The starting design was a helical minibinder of 91 residues, modelled with its first helix lying along a largely acidic surface of the target, the mitochondrial complement component 1 Q subcomponent-binding protein of a flatworm (Platyhelminthes). All structures and judgments of binding here come from computation, not experiment.

Target sequence: MSKLASLFLRGSRLAFTNARTASSRLISSHKQCNAINYCAVATRTYSSQIDRKFNQVLTNEIKQEKENSFTCNPPAGFQVAKREGCEFVLRKEYSDGVCVDIEFNLAGSVSPGSAEDEDVASSDRKPEEDIPLEARPDLRIKLTKPSGRAVIFNCSLPSREVEQQLATEEENNLPTYSVDSVEMERNPGYFVYTDLFDDNMYEHTMQLLMERGLNADFQQELQDFCTSEEHKLYLSFLDEFQAYCKE

Starting binder: DEEKKEFLRARRRVLRHSNRLLKSIKAGDAEAAFEFFLEAEAAFDEKAAAYLEKVKGNKDELDAAKDKVKRIRKFVDEAKRKYDKYKRRRQ

Modelled complex:
Amino acid sequence: MSKLASLFLRGSRLAFTNARTASSRLISSHKQCNAINYCAVATRTYSSQIDRKFNQVLTNEIKQEKENSFTCNPPAGFQVAKREGCEFVLRKEYSDGVCVDIEFNLAGSVSPGSAEDEDVASSDRKPEEDIPLEARPDLRIKLTKPSGRAVIFNCSLPSREVEQQLATEEENNLPTYSVDSVEMERNPGYFVYTDLFDDNMYEHTMQLLMERGLNADFQQELQDFCTSEEHKLYLSFLDEFQAYCKE
Amino acid sequence: DEEKKEFLRARRRVLRHSNRLLKSIKAGDAEAAFEFFLEAEAAFDEKAAAYLEKVKGNKDELDAAKDKVKRIRKFVDEAKRKYDKYKRRRQ
């Protein structure tokens, strides 16, 4: 492996440009043109008729989605410390004073199975007709010692396909998420991609997380919680769109 | 079984680096991740060959091991194909 590649995998996030974490579902507002008053009146009447039809479509969609609703608690021992729009922080405090924070954003967390695959001919990997829509957001996991020293693990949840490949009966509580990079809170903006970690270092990184209960059971409970909460956000979107159509 | 443990470890490593490669492709910055992926693939091939040789006298274990290697190879090859497509687009 080249030294240049190693240097490239050590980065800084101190950028002067805006980092955008906004939901991919943000929609810009539209204004109708007032160029011709008669056209505006006719357009408005037409829009009211379309508003009514769209409201009926949304009513049916809301009904269908409510039938698919389920409620899911956070993973065992975690409490919701932050719930602001799509932004979540789950927190668990241990008796030895260590605090675990799980930060994620549900915006864009639902991915279709073969999304952004421009190889249309790759139909040999055709998934089953109804792939469940699961929320699998990236996770930012922070472990904080009583002194205030904290390490941050930037993690990825696997696709369903990778999750199935990683399943083994001999390691029934080993999680399938991966640690992509590690940073120290006291060195803000500096991170190291785990591509640089040898097997021993990576395995101990995983053991450090599993020691705090971040195992396979936690991962499943987290994925279920994220899926339930993302579905609630979708229902809220439908309700707001319907309210718009009713005005 | 030491050979089985090393095979399973190499399997997890190559799948990890395959996932890292796919994510790096989406980020538009995959060349370094590809180098680590190739190292993990080479290590997996070595440990898989050793494990297959160790169990070749037991047909049931050999067949099971071959199936595991084939499934992993399919995923690894797909990740490599996506990198090749990514590299062509940047040229």

On the first helix, Lys4, Arg9, Arg13, Arg20 and Lys23 formed salt bridges with target carboxylates, while Arg12 and Leu15 rested against target leucines. The second helix met the target's amino terminus, and the third added scattered contacts.

Round 1 put glutamate in place of Asp29, a loop residue lying against target Phe8, and arginine in place of Glu78, which had no stable partner from the third helix. The pair ranked about level with the start and was not kept. Glu29 only grazed Phe8, while Arg78 formed salt bridges with target Asp119 and Glu161. The effects may have cancelled, or both may have been small.

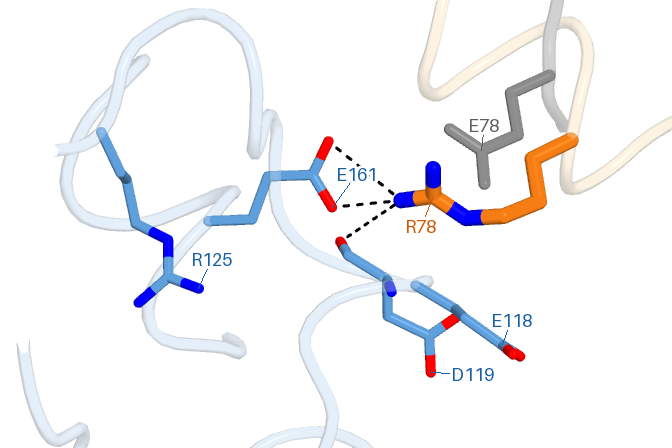
Arginine (orange) in place of Glu78 (gray), with target Glu118, Asp119, Arg125 and Glu161 (blue). Only one of the repeated predictions is pictured each time, with dashes for its possible hydrogen bonds; only those that persist from model to model count as bonds in the text.

Round 2 tried proline in place of Arg89, which paired with target Glu118 from the end of the third helix. The calculation favored neither version, so arginine stayed. Proline made no lasting contact, suggesting that this terminal salt bridge contributed little.

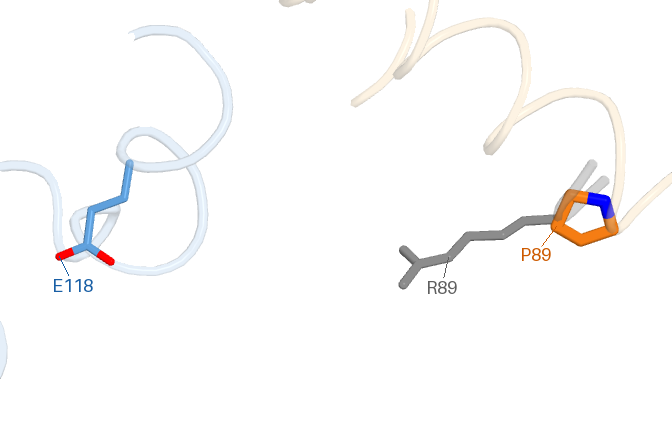
Proline in place of Arg89, with target Glu118.

Round 3 put alanine in place of Lys85, a third-helix residue that brushed target Glu118 and Asp119. The ranking hardly moved, and the starting design stood. Alanine lost even those glancing contacts, which were probably dispensable.

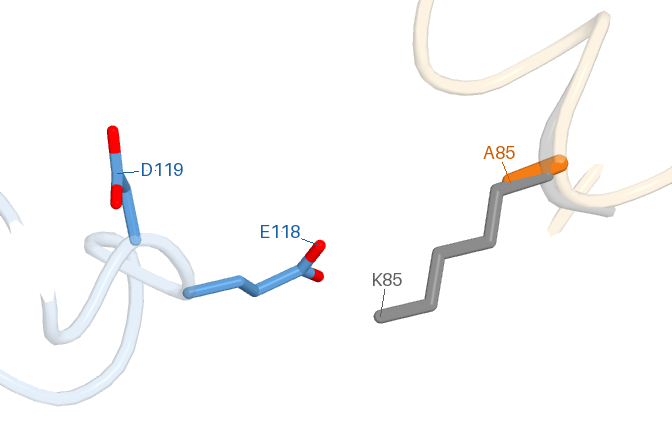
Alanine in place of Lys85, with target Glu118 and Asp119.

Round 4 combined methionine in place of Arg12, which leaned on target Leu174, with tyrosine in place of Glu35, a second-helix residue that touched target Met1 and hydrogen-bonded to Ser2. The variant was a poorer predicted binder and was discarded. Both new side chains merely skimmed the target, and binder Arg20 lost its packing against target Asp180. Either substitution could have been responsible.

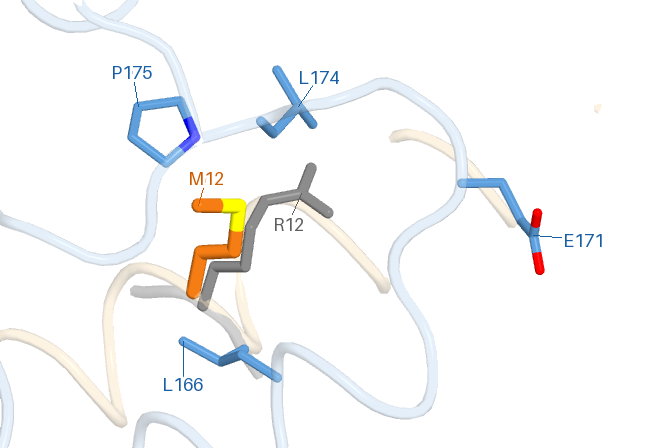
Methionine in place of Arg12, with target Leu166, Glu171, Leu174 and Pro175.

Round 5 introduced leucine in place of Phe36, which packed from the second helix against target Met1, Leu9 and Asp195, and arginine in place of Lys82, which grazed target Asp117 from the third. The pair ranked far worse and was dropped. The complex could not be modelled reliably, so its contacts were unknown. Loss of the broad aromatic ring was a plausible cause, but was not tested alone.

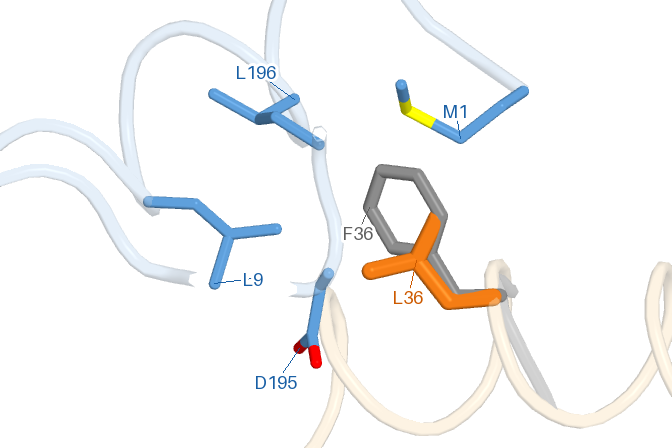
Leucine in place of Phe36, overlaid on the earlier design's pose, with target Met1, Leu9, Asp195 and Leu196.

Round 6 put arginine in place of Glu39, a second-helix residue hydrogen-bonded to the backbone of target Met1. The result was about equal by the score and was not retained. Arg39 found no steady partner, implying that the original bond mattered little.

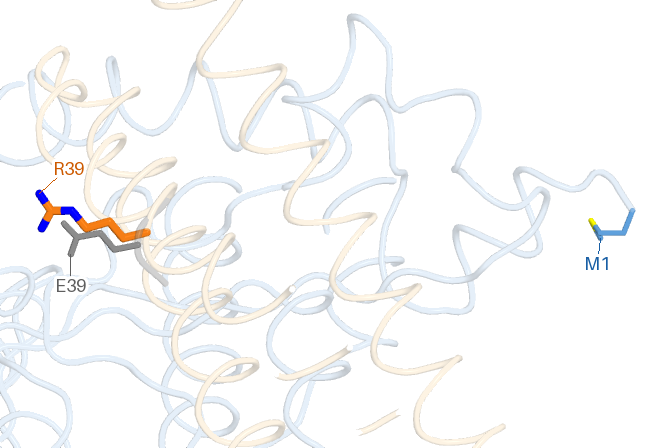
Arginine in place of Glu39, with target Met1.

Round 7 tried isoleucine in place of Phe75, which rested on target Val162 from the third helix. This was a far better predicted binder and became the best design so far. Ile75 packed against both Glu161 and Val162 of the target. Binder Arg12 gained packing on target Leu166 and binder Asn19 a hydrogen bond to target Asp180, while some contacts with the target's amino terminus disappeared. The smaller, branched side chain may have fitted the target helix more closely and let the binder's first helix settle.

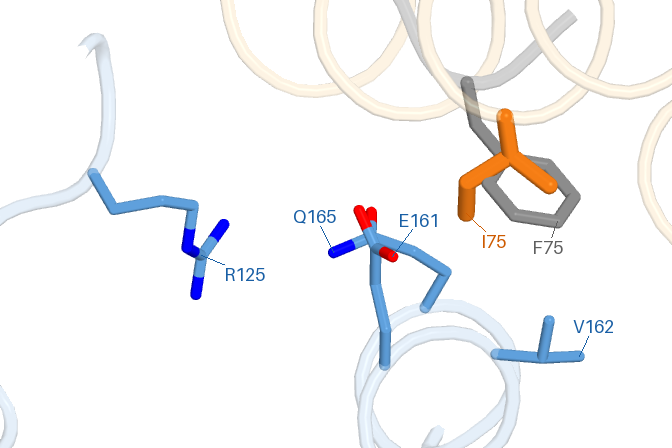
Isoleucine in place of Phe75, with target Arg125, Glu161, Val162 and Gln165.

Round 8, built on the Ile75 design, put serine in place of Lys5, which had no regular target contact, and threonine in place of Arg16, which hydrogen-bonded to the backbone of target Thr194 and lay against Tyr202. The calculation strongly disfavored this first-helix pair, and it was set aside. Ser5 remained unengaged, Thr16 scarcely reached target Ser178, and the binder shifted. Losing arginine's reach was the likelier cause, although the substitutions were not separated.

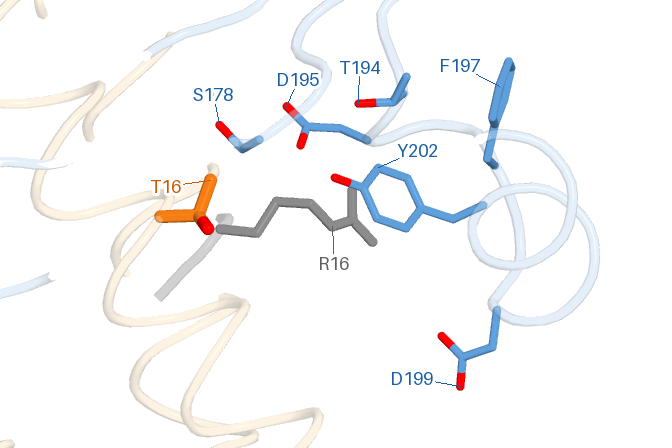
Threonine in place of Arg16, with target Ser178, Thr194, Asp195, Phe197, Asp199 and Tyr202.

Round 9 placed arginine in place of Ser18, a first-helix residue without a consistent partner. It ranked about the same as the best design so far and was not adopted. Arg18 formed a salt bridge with target Asp117, but packing on target Val162 and Leu166 diminished elsewhere, perhaps offsetting the gain.

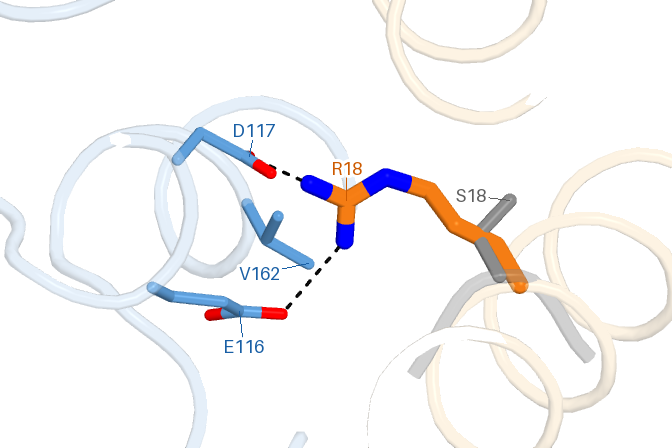
Arginine in place of Ser18, with target Glu116, Asp117 and Val162.

Round 10 tried tyrosine in place of Asn19, which hydrogen-bonded from the first helix to Ser156, Ser178 and Asp180 on the target's strands. The variant was far inferior by the score and was rejected. Tyr19 packed only on Ser156. Its rigid ring apparently gave up the hydrogen bonds without fitting well enough to compensate.

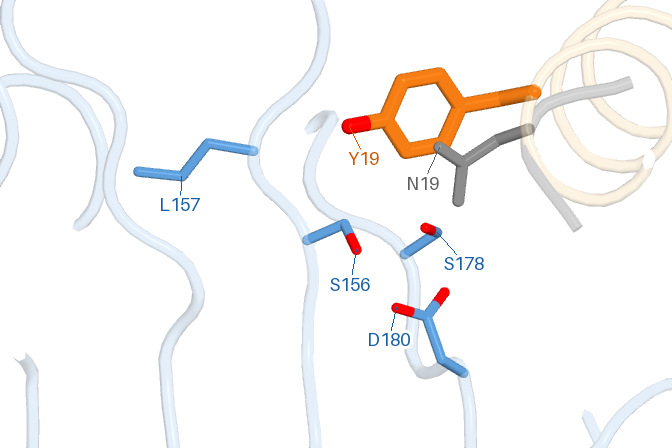
Tyrosine in place of Asn19, with target Ser156, Leu157, Ser178 and Asp180.

Round 11 paired methionine in place of Arg12 with glutamine in place of Leu15. The arginine had packed on target Leu166 and Leu174 and bonded to the Leu166 backbone; the leucine had covered target Val162 and Leu166. The design ranked far worse and was abandoned. Met12 lost steady contact, Gln15 retained only Leu166, and the binder moved. Both changes plausibly loosened its hold on this hydrophobic patch.

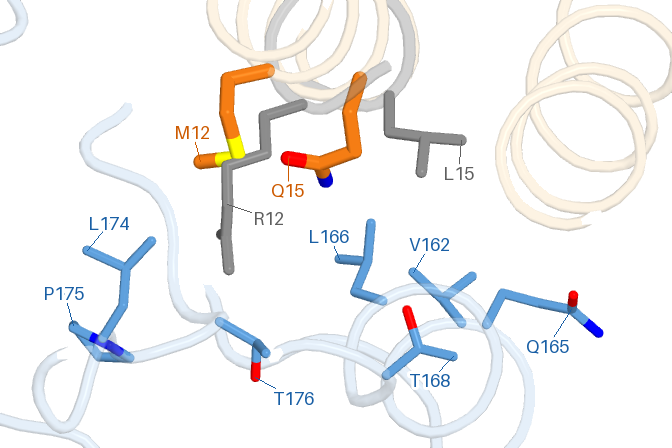
Methionine in place of Arg12 and glutamine in place of Leu15, with target residues including Val162, Gln165, Leu166 and Leu174.

Round 12 put arginine in place of Lys23, which formed salt bridges from the first helix to target Asp138 and Asp180 and a hydrogen bond to Ser156. This was a much poorer predicted binder, so lysine stayed. Arg23 kept the bridges but only packed against Ser156, and binder Arg16 and Asn19 lost their bonds to target Thr194 and Asp180, respectively. The charge was unchanged, so the bulkier guanidinium group probably disturbed a closely fitted polar network.

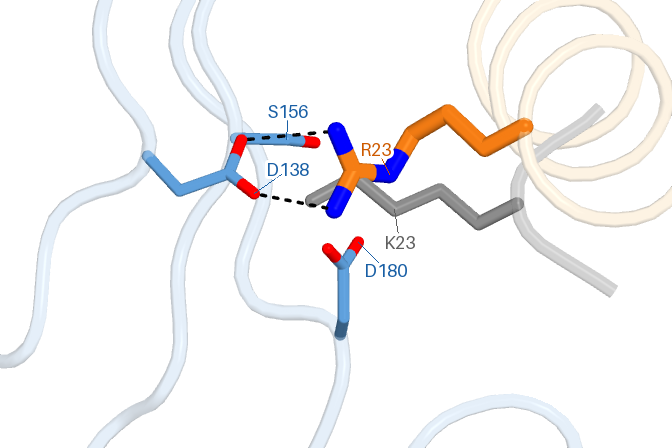
Arginine in place of Lys23, with target Asp138, Ser156 and Asp180.

Round 13 tried lysine in place of His17, which lay against target Asp195 from the first helix. The calculation disfavored it, and it was not kept. Lys17 made a salt bridge with Asp195, but binder Arg20 lost its packing there, and the same Arg16 and Asn19 bonds broke as in the previous round. Lysine may have competed with Arg20 for the carboxylate.

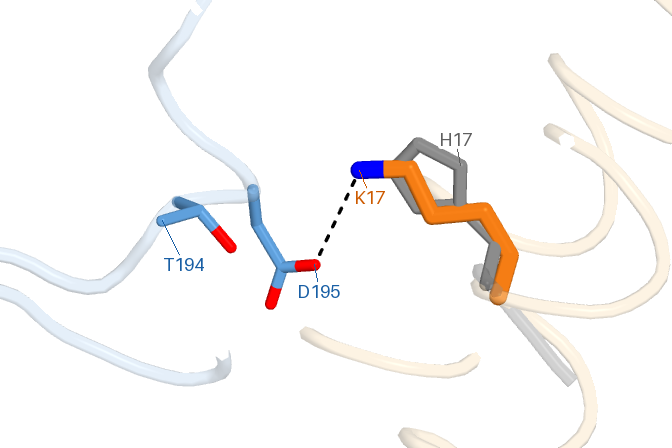
Lysine in place of His17, with target Thr194 and Asp195.

Round 14 put methionine in place of His17, beside target Asp195, and methionine in place of Asn19, the partner of target Ser156, Ser178 and Asp180. The pair was superior by the score and became the best design so far. Met17 preserved the packing on Asp195, while Met19 spread across target Ser156, Pro158, Val162 and Ser178. A flexible chain may have replaced hydrogen bonds with useful packing where tyrosine could not, though neither methionine was tested alone.

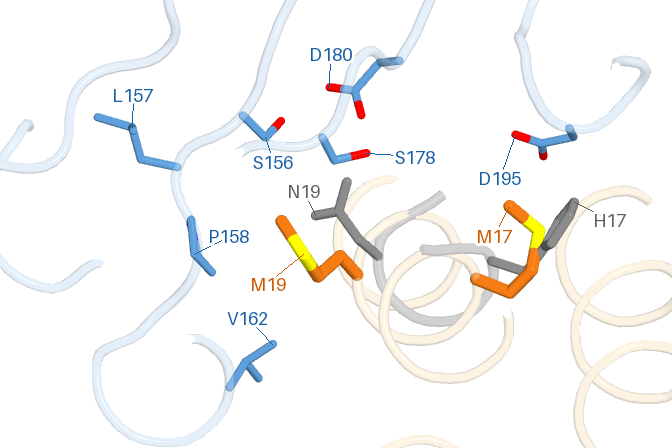
Methionines in place of Asn19 and His17, with target residues including Ser156, Pro158, Val162, Ser178 and Asp195.

Round 15 added to that design arginine in place of Lys68, a third-helix residue in faint contact with target Gln165. The ranking was essentially unchanged, and lysine remained. Arginine touched Gln165 just as lightly, consistent with a peripheral position.

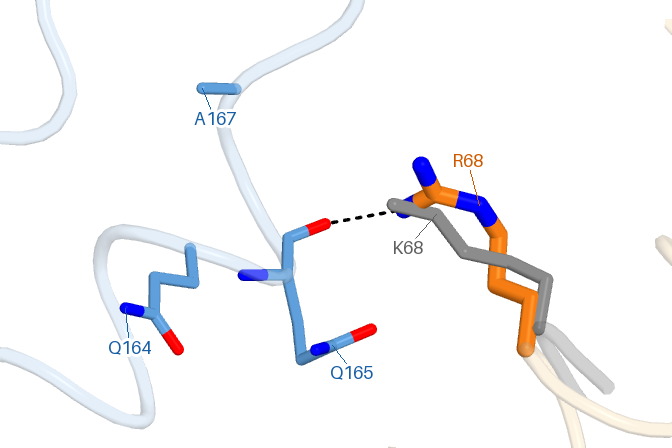
Arginine in place of Lys68, with target Gln164, Gln165 and Ala167.

The best design overall came from round 14 and carried Met17, Met19 and Ile75. It was a far better predicted binder than the start, with a confidently modelled interface.

Final binder: DEEKKEFLRARRRVLRMSMRLLKSIKAGDAEAAFEFFLEAEAAFDEKAAAYLEKVKGNKDELDAAKDKVKRIRKIVDEAKRKYDKYKRRRQ

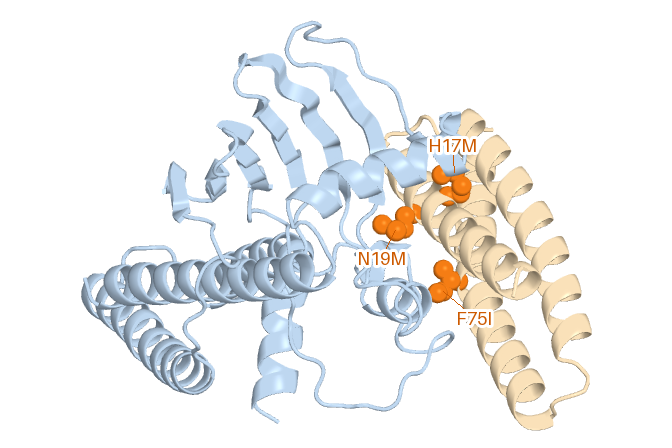
The final complex, with the target pale blue, the binder pale orange and the side chains that differ from the start as orange spheres.

For this target, the predictions favored a binder whose first helix joined positive charge to close packing. Binder Arg9, Arg11, Arg12 and Arg20 met target carboxylates, Arg16 reached target Thr194 and Tyr202, and position 23 preferred lysine to arginine. Around target Val162 and Leu166, the favored binder side chains were nonpolar and nonaromatic: leucine at 15, isoleucine at 75, and methionine at 19, accompanied by methionine at 17 against target Asp195. Binder Phe36 appeared worth keeping.

The calculations argued against tyrosine at 19 and lysine at 17 and, on evidence from paired substitutions only, against replacing Arg12, shortening Arg16 or making position 15 polar. Extra salt bridges at the rim brought no clear predicted benefit, so even on this acidic surface, fit seemed to count for more than added charge.